Supplementary note: single and paired mutations in a minibinder against a bacterial pyrophosphokinase

The site poses a mixed chemical problem. Acidic and basic side chains lie close together on it, so a charge that satisfies one neighbor may repel the next. Among them sit an exposed tryptophan, a run of prolines and a phenylalanine, which offer greasy surface, and strands and loops whose backbone can accept or donate hydrogen bonds. The target is bacterial 2-amino-4-hydroxy-6-hydroxymethyldihydropteridine pyrophosphokinase, an enzyme of folate biosynthesis. The binder is a minibinder of 79 residues. All structures here are computed, and each effect is a model's estimate of the interface, with no experiment behind it.

Target sequence: MASALIALGGNVGDVRATFVQAIAEICRRADATLVARSSDYMTPPWGEVQQPPFVNACIAVETAVAPHPLLAILHDVERLFGRDRARETRWGPRTLDLDLIAYDDVTLDTPDLTLPHPRLFERGFVLVPLAEIVPERRIAGRRVEEALGAVSRDGIQPLPSAE

Starting binder sequence: MSEFERELEELIDYLREQLEDATDEELEELKEFIRKNLTLKKLRSLSRKVRKARSPHQIDEILRESYRAVAHGDEGFFR

In silico complex, binder last:
């Protein structure tokens, strides 16, 4: 069994409902146990791009599925929820974006997958939810909460829950 | 033809060759996105990333990441 960290994002449709369904599909397809699930966070849009705000979350799962098959599962789940052609384009606004952030302490650099995710430490919208669930986890030798202290988190807000 | 438009057309021709399943409509949407949102410097950065990609899947990921970078104001993606 391995520990995988997965980032979720989206800005089309009912993103929070999509996350609930996507997490269930990931766990079913990867025969994975959900270990932790962050709150959902909202990131306001930037610049002159007219897109809805992004919602972001992170999960930790345990699975025996290897990194490349796991990535293929994530892509299949994206496609499952990205079939609304009236609201999506091939590369633009998406119902669901899934990124494999880390898989145990594995380092990979293949044409289809780089682990840990190459831009993890530059992305407040990933580090904020990640630090909620695994603040002491080391990725590429850095603790997640230390990495969070080095990036801007301006405008990233947790969404309300049924407290 | 401007240098921007020349660089854009070269990128689109490359994508047409590398992404066999890309439709003309998808490529036109990408052209409009690039015209509206990228400077020449950012277009060159995107083109370099696309040309270094080692698979059609990586190309798709790079293009999706460019949309997300624009939407989040992530200037670092285009360095």
């Amino acid at each position: 069994m391995a520990s995988a960290l997965i980032a979720l994002g989206g800005n089309v449709g009912d993103v929070r409902a999509t996350f609930v369904q996507a997490i269930a599909e990931i766990c079913r397809r990867a025969d994975a146990t959900l270990v932790a699930r962050s709150s959902d966070y909202m990131t306001p849009p930037w610049g002159e791009v007219q897109q809805p705000p992004f919602v972001n979350a992170c999960i930790a799962v345990e699975t025996a599925v290897a990194p490349h098959p796991l990535l293929a599962i994530l892509h299949d789940v994206e496609r499952l929820f990205g079939r609304d052609r009236a609201r999506e384009t091939r590369w633009g606004p998406r119902t669901l974006d899934l990124d494999l952030i880390a898989y145990d302490d594995v380092t990979l650099d293949t044409p289809d997958l780089t682990l840990p995710h190459p831009r993890l430490f530059e992305r407040g919208f990933v580090l904020v939810p990640l630090a909620e669930i695994v603040p002491e986890r080391r990725i590429a030798g850095r603790r997640v909460e230390e990495a969070l202290g080095a990036v801007s988190r301006d405008g990233i807000q947790p969404l309300p829950s049924a407290e | 033809m401007s240098e921007f438009e020349r660089e854009l057309e070269e990128l689109i021709d490359y994508l047409r060759e590398q992404l066999e399943d890309a439709t003309d409509e998808e490529l036109e949407e990408l052209k409009e996105f690039i015209r509206k949102n990228l400077t020449l410097k950012k277009l060159r950065s995107l083109s370099r990333k696309v040309r270094k990609a080692r698979s059609p899947h990586q190309i798709d990921e790079i293009l999706r990441e460019s949309y997300r970078a624009v939407a989040h104001g992530d200037e670092g993606f285009f360095r």

In the starting model, binder helix 4 (around residues 57 to 72) supplies most of the contacts. Its neighbors on the target include Trp91, Asp97, Asp99, Arg123 and Phe54. Binder helix 2 and the loop before it approach target Arg90 and Trp91, while the loop at binder residues 54 and 55 meets target Asp109 to Asp112. Each design below is compared with the running best, which at first is this starting sequence.

The first design carries p.Glu26Phe, in binder helix 2, and computed binding goes down. Glu26 forms a salt bridge with target Arg90 and also lies against Trp91. The model does not place the Phe26 variant with confidence, so its new contacts cannot be read. Losing a negative charge beside Arg90 is a likely reason. The starting sequence remains the running best.

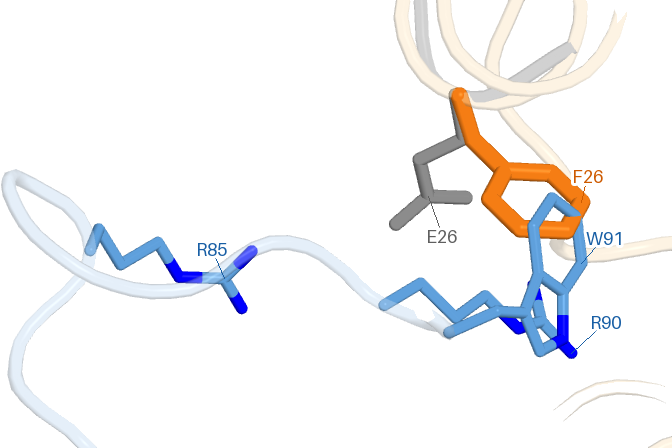
Close-up of p.Glu26Phe, laid onto the earlier design's pose, with the old side chain in gray, the new one in orange and target Arg85, Arg90 and Trp91 in blue. Each close-up shows one of several predicted models, with close polar atoms joined by dashes; the text counts only contacts that most of the models share.

Next comes p.Glu65Asp, in binder helix 4. It is predicted to be helpful and becomes the running best. Glu65 pairs with target Arg123 but sits near the like charge of Asp99. The shorter Asp65 forms salt bridges with both Arg119 and Arg123 and no longer crowds Asp99, which probably accounts for the gain. The backbone of binder Tyr67 also picks up a hydrogen bond to target Gln51.

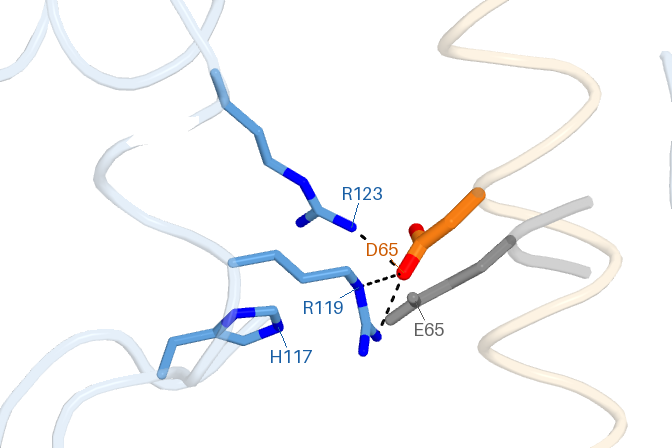
Close-up of p.Glu65Asp with target His117, Arg119 and Arg123.

The mutation p.Arg64Pro, also within helix 4, is expected to reduce affinity severely, and it is dropped. Arg64 lies along target Trp91 and Arg94, despite sharing a positive charge with the latter. No reliable placement is predicted for the proline variant. Proline fits poorly inside a helix, so damage to helix 4 itself may be the cause.

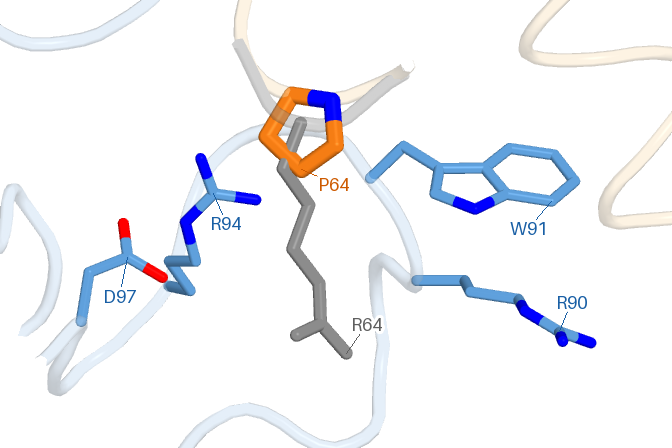
Close-up of p.Arg64Pro, laid onto the earlier design's pose, with target Arg90, Trp91, Arg94 and Asp97.

With p.Glu29Tyr/p.Leu63Lys, computed binding falls steeply, and the running best stands. Glu29, in helix 2, has no steady contact with the target, whereas Leu63, in helix 4, rests on target Trp91. The variant's pose is again uncertain. Putting a charged lysine where a greasy leucine met Trp91 is a plausible fault, though the pair does not separate the two effects.

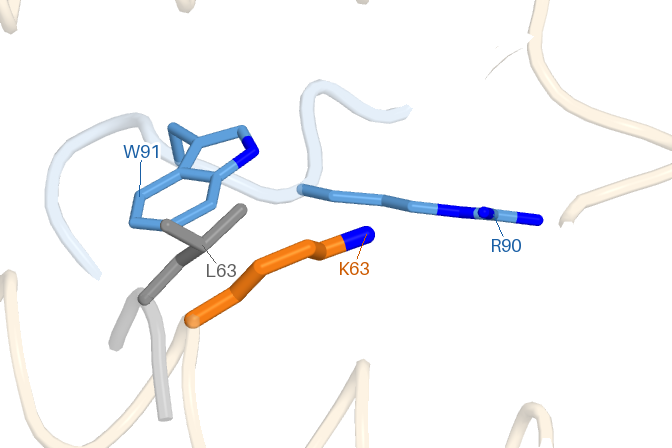
Close-up of p.Leu63Lys with target Arg90 and Trp91.

The design p.Ala71Tyr changes a small residue near the end of helix 4. It is expected to enhance affinity and is carried forward. Ala71 touches target Phe54, and its backbone bonds to that of Trp46. Tyr71 keeps the backbone bond, and its side chain adds hydrogen bonds to the backbone of Thr43, Pro52 and Phe54, as well as broad contact with Pro44, Pro45, Gln51 and Pro53. A large aromatic ring with a polar hydroxyl seems well suited to this proline-rich surface.

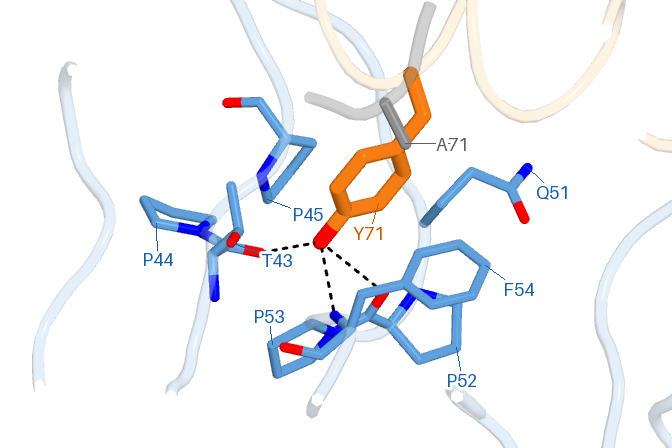
Close-up of p.Ala71Tyr with target Thr43, Pro44, Pro45, Gln51, Pro52, Pro53 and Phe54.

Position 64 returns with p.Arg64Phe, which is predicted to be very harmful and is not kept. In the current model Arg64 forms a salt bridge with target Asp97 while lying on Trp91. Phe64 touches Phe54, Arg94 and Asp97 instead. It removes the like charge near Arg94, but it cannot replace the salt bridge, and that loss may outweigh the relief.

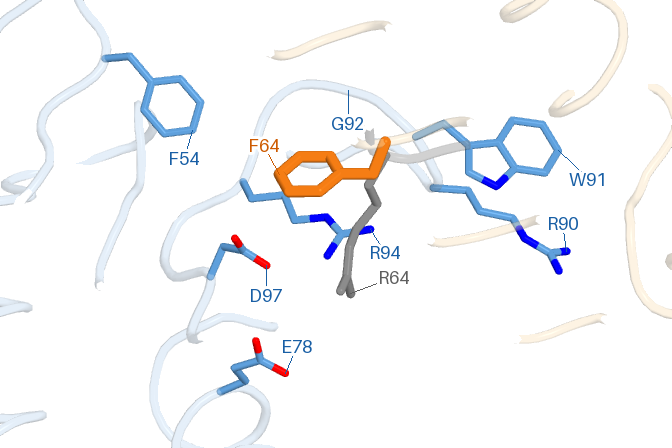
Close-up of p.Arg64Phe with target Phe54, Glu78, Arg90, Trp91, Gly92, Arg94 and Asp97.

The pair p.Arg68Lys/p.Phe77Tyr affects helix 4 and the binder's C-terminal loop. Computed binding goes up, and this design becomes the running best. Arg68 bridges target Asp97 and Asp99 and touches Phe125; Lys68 keeps only the bridge to Asp97. Tyr77 makes slight contact with Arg119, where Phe77 had no steady partner. These changes do not clearly explain the gain, and neither mutation can be credited alone.

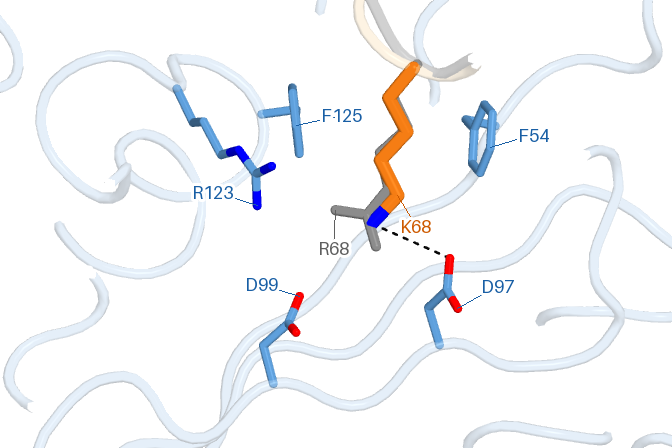
Close-up of p.Arg68Lys with target Phe54, Asp97, Asp99, Arg123 and Phe125.

The pair p.Asp65Glu/p.Tyr71Gly is expected to reduce affinity greatly, so both residues stay as they were. Glu65 still pairs with target Arg119 and Arg123 but comes close to Asp99 again. Gly71 has no side chain to hold the Thr43-to-Phe54 surface, and the hydrogen bonds made by Tyr71 vanish. The missing ring is a probable contributor, although the mutations were made together.

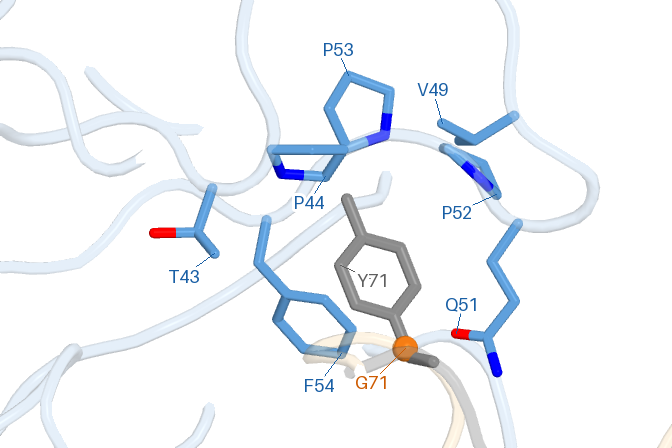
Close-up of p.Tyr71Gly with target Thr43, Pro44, Val49, Gln51, Pro52, Pro53 and Phe54.

For p.Ala22Phe/p.Ser55Asn, in two binder loops, the prediction is a large loss, and the running best is unchanged. Phe22 gains little, with only light contact to target Arg90. Asn55 keeps the hydrogen bond to the backbone of Pro111 but not the packing there. Nearby, binder Asp21 gives up its salt bridge with Arg90, a charge loss that may weigh on the result.

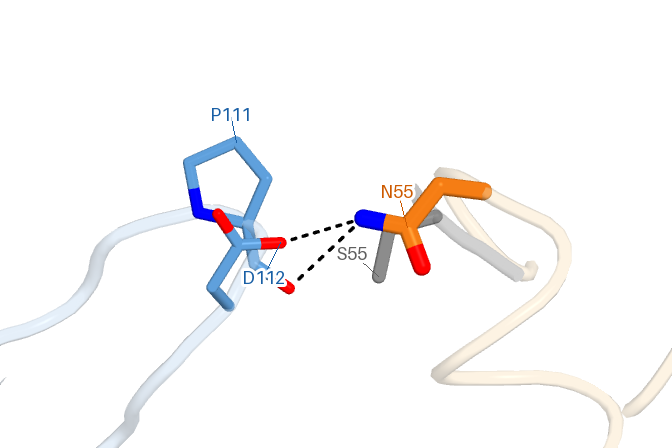
Close-up of p.Ser55Asn with target Pro111 and Asp112.

Another loop pair, p.Asp21Glu/p.Arg54Phe, is predicted to be harmful and is set aside. Asp21 pairs with target Arg90, but Glu21 only grazes it. Arg54 pairs with Asp109 and covers Pro111, while Phe54 of the binder finds no steady partner. Two salt bridges disappear together, which plausibly explains the drop without showing which matters more.

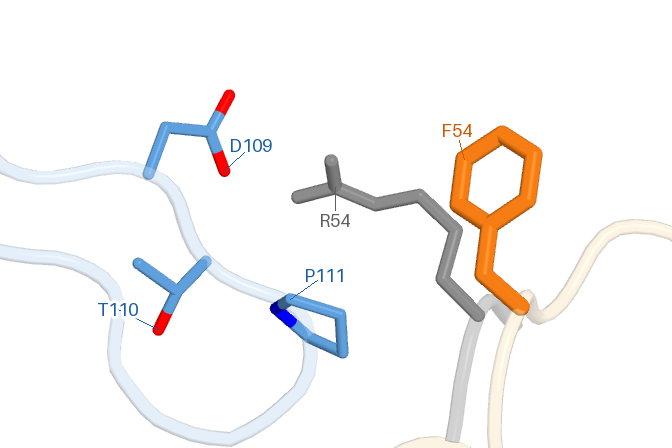
Close-up of p.Arg54Phe with target Asp109, Thr110 and Pro111.

The small change p.Val70Ala, in helix 4, lowers computed binding, and valine is retained. Val70 makes only light contact with target Val49; Ala70 grazes Val49 and Trp46. The contact lists differ little, so they explain the loss only weakly. Alanine's smaller greasy surface is one possible reason.

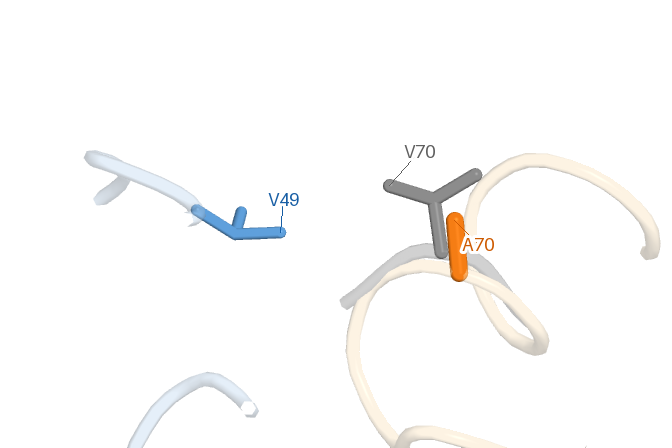
Close-up of p.Val70Ala with target Val49.

The mutation p.Tyr67Leu, in the middle of helix 4, is expected to cut affinity heavily and goes no further. Tyr67 hydrogen-bonds to target Asn11 and Gln51 and lies against Phe54, Gly92 and Pro93. Leu67 settles on Trp91 instead. Leucine is greasy but cannot form those side-chain hydrogen bonds, a likely source of the loss.

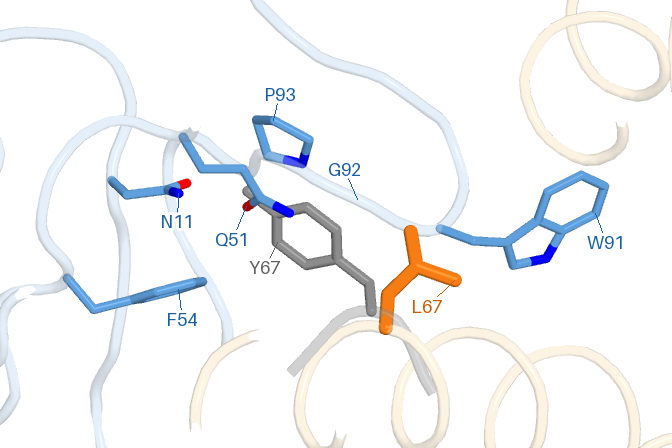
Close-up of p.Tyr67Leu with target Asn11, Gln51, Phe54, Trp91, Gly92 and Pro93.

The design p.His57Met/p.Glu61Arg, in helix 4, sends computed binding down, and the running best holds. Met57 loses the hydrogen bond of His57 to the backbone of target Asp112. Arg61 replaces a like charge near Asp99 with salt bridges to Asp97 and Asp99, which looks favorable on its face. Yet binder Tyr67 loses its hydrogen bonds to Asn11 and Gln51, and this may offset the new charge pairs.

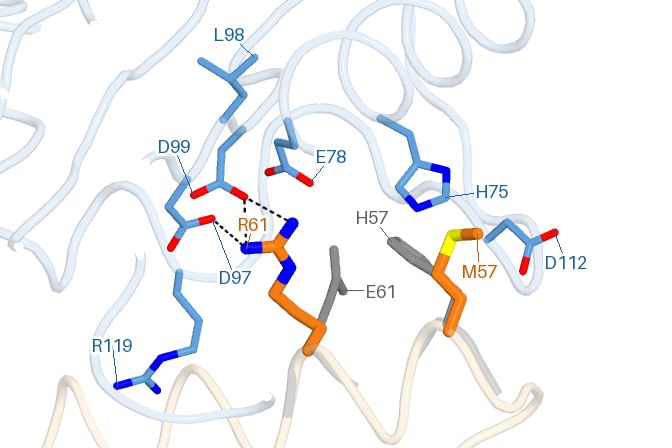
Close-up of p.His57Met/p.Glu61Arg with target His75, Glu78, Asp97, Leu98, Asp99, Asp112 and Arg119.

A change in the loop before helix 2, p.Leu19Arg, is predicted to be harmless: computed binding is essentially unchanged, and leucine stays. Leu19 rests on target Trp91, whereas Arg19 comes near the like charge of Arg90. Binder Ala22 and Asp60 gain contact with Trp91, which may compensate for the lost greasy contact.

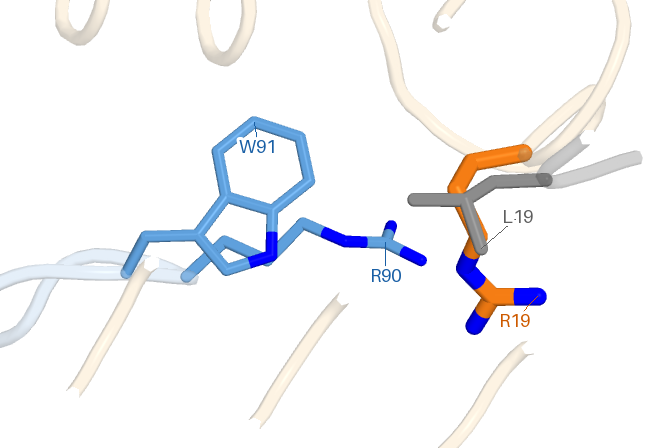
Close-up of p.Leu19Arg with target Arg90 and Trp91.

The pair p.His57Tyr/p.Arg64Phe is predicted to be helpful and becomes the running best. Tyr57 gives up the hydrogen bond of His57 but reaches target His75 as well as Asp112. Phe64 lies on Arg94 and Asp97. In this background Arg64 has no salt bridge with Asp97 to lose, only a like charge near Arg94, which may be why Phe64 is now tolerated. The separate contribution of Tyr57 is unknown.

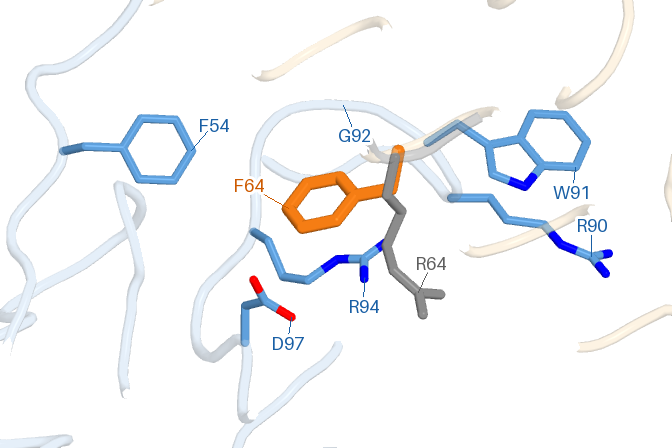
Close-up of p.Arg64Phe with target Phe54, Arg90, Trp91, Gly92, Arg94 and Asp97.

At another helix 4 position, p.Leu63Gln is expected to lower affinity markedly, and it is rejected. Both Leu63 and Gln63 lie on target Trp91, so the contact survives while its character changes. A polar amide is probably a poorer match than leucine for the tryptophan's greasy face. Binder Glu26 also loses its contact with Trp91.

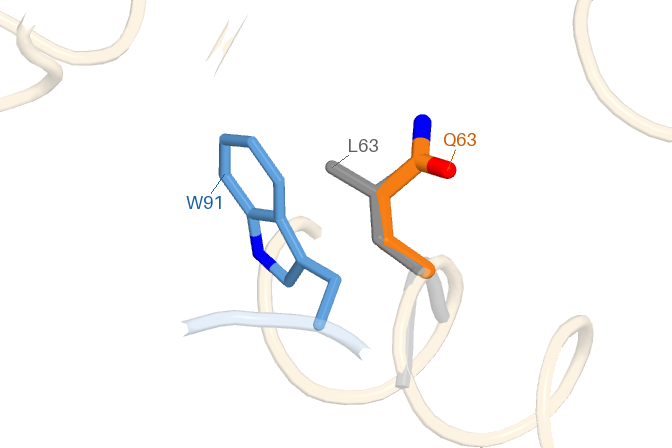
Close-up of p.Leu63Gln with target Trp91.

Computed binding goes down with p.Tyr57Phe/p.Lys68Tyr, and neither mutation is adopted. Phe57 keeps the contacts of Tyr57 with target His75 and Asp112. Tyr68 adds contact with Phe125 and a hydrogen bond to Asp97, but the salt bridge of Lys68 is gone. Loss of that positive charge is a reasonable explanation, though an effect of Phe57 is not excluded.

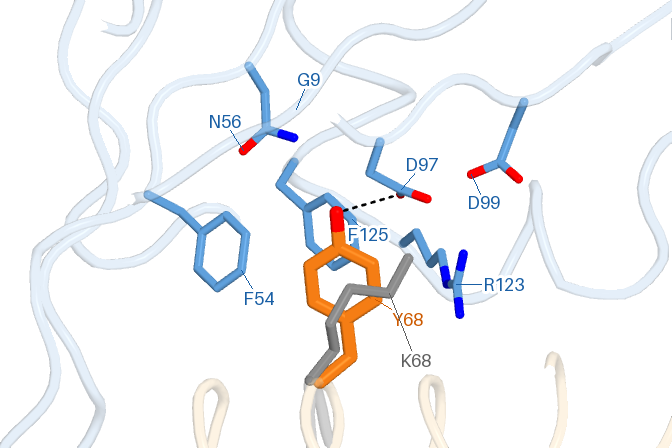
Close-up of p.Lys68Tyr with target Gly9, Phe54, Asn56, Asp97, Asp99, Arg123 and Phe125.

The pair p.Asp21Gly/p.Ala22Met, in the loop before helix 2, is predicted to be strongly harmful, leaving the running best in place. Gly21 has no charge to offer target Arg90. Met22 does cover Arg90 and Trp91, but binder Glu26 loses its own salt bridge with Arg90, and Leu19 leaves Trp91. The loss of negative charge around Arg90 probably outweighs methionine's added contact.

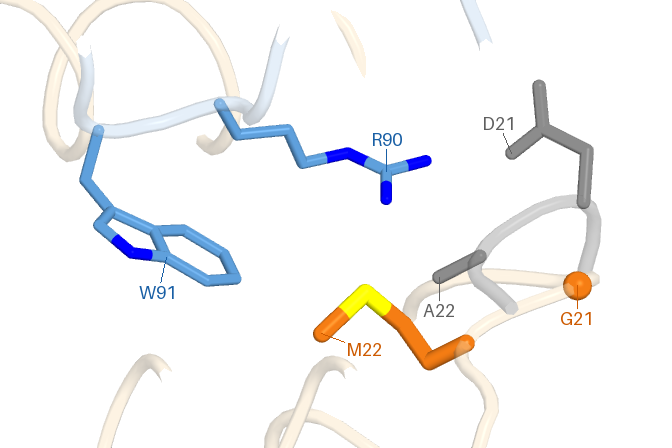
Close-up of p.Asp21Gly/p.Ala22Met with target Arg90 and Trp91.

The best design overall is therefore the one that gained p.His57Tyr/p.Arg64Phe. Relative to the start it also carries p.Glu65Asp, p.Ala71Tyr and p.Arg68Lys/p.Phe77Tyr, and its computed binding is far better.

Final binder sequence: MSEFERELEELIDYLREQLEDATDEELEELKEFIRKNLTLKKLRSLSRKVRKARSPYQIDEILFDSYKAVYHGDEGYFR

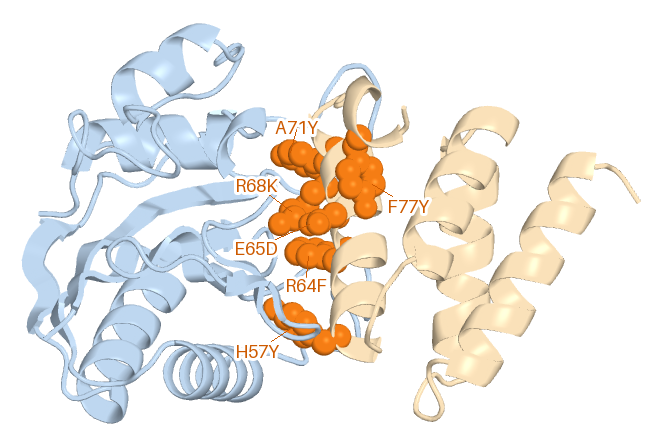
The whole final complex, with the target in pale blue, the binder in pale orange and the side chains that differ from the start as orange spheres.

Taken together, the predictions favor a binder that matches each patch of this target separately. Around target Arg90, they favor acids at binder positions 21 and 26, with the evidence for position 21 coming only from paired mutations. Against Trp91, position 63 should be greasy: glutamine fails there alone, and lysine fails as part of a pair. Position 19 is more forgiving.

Along helix 4, tyrosine is favored at 67 for its hydrogen bonds to Asn11 and Gln51, and at 71 for its reach across Thr43 to Phe54. Aspartate at 65 suits Arg119 and Arg123 while avoiding Asp99. A basic residue at 68 suits Asp97, and valine at 70 is preferred to alanine. Arg54 appears useful beside Asp109, though it was tested only in a pair.

Position 64 depends on its surroundings: phenylalanine is unfavorable in one background and acceptable alongside Tyr57 in a later one, while proline is best avoided. More generally, the predictions warn against stripping charge from a salt bridge, placing polar groups on Trp91, or trimming the aromatic rings at 67 and 71. New contacts alone are no guarantee, as Arg61 and Met22 show within their pairs.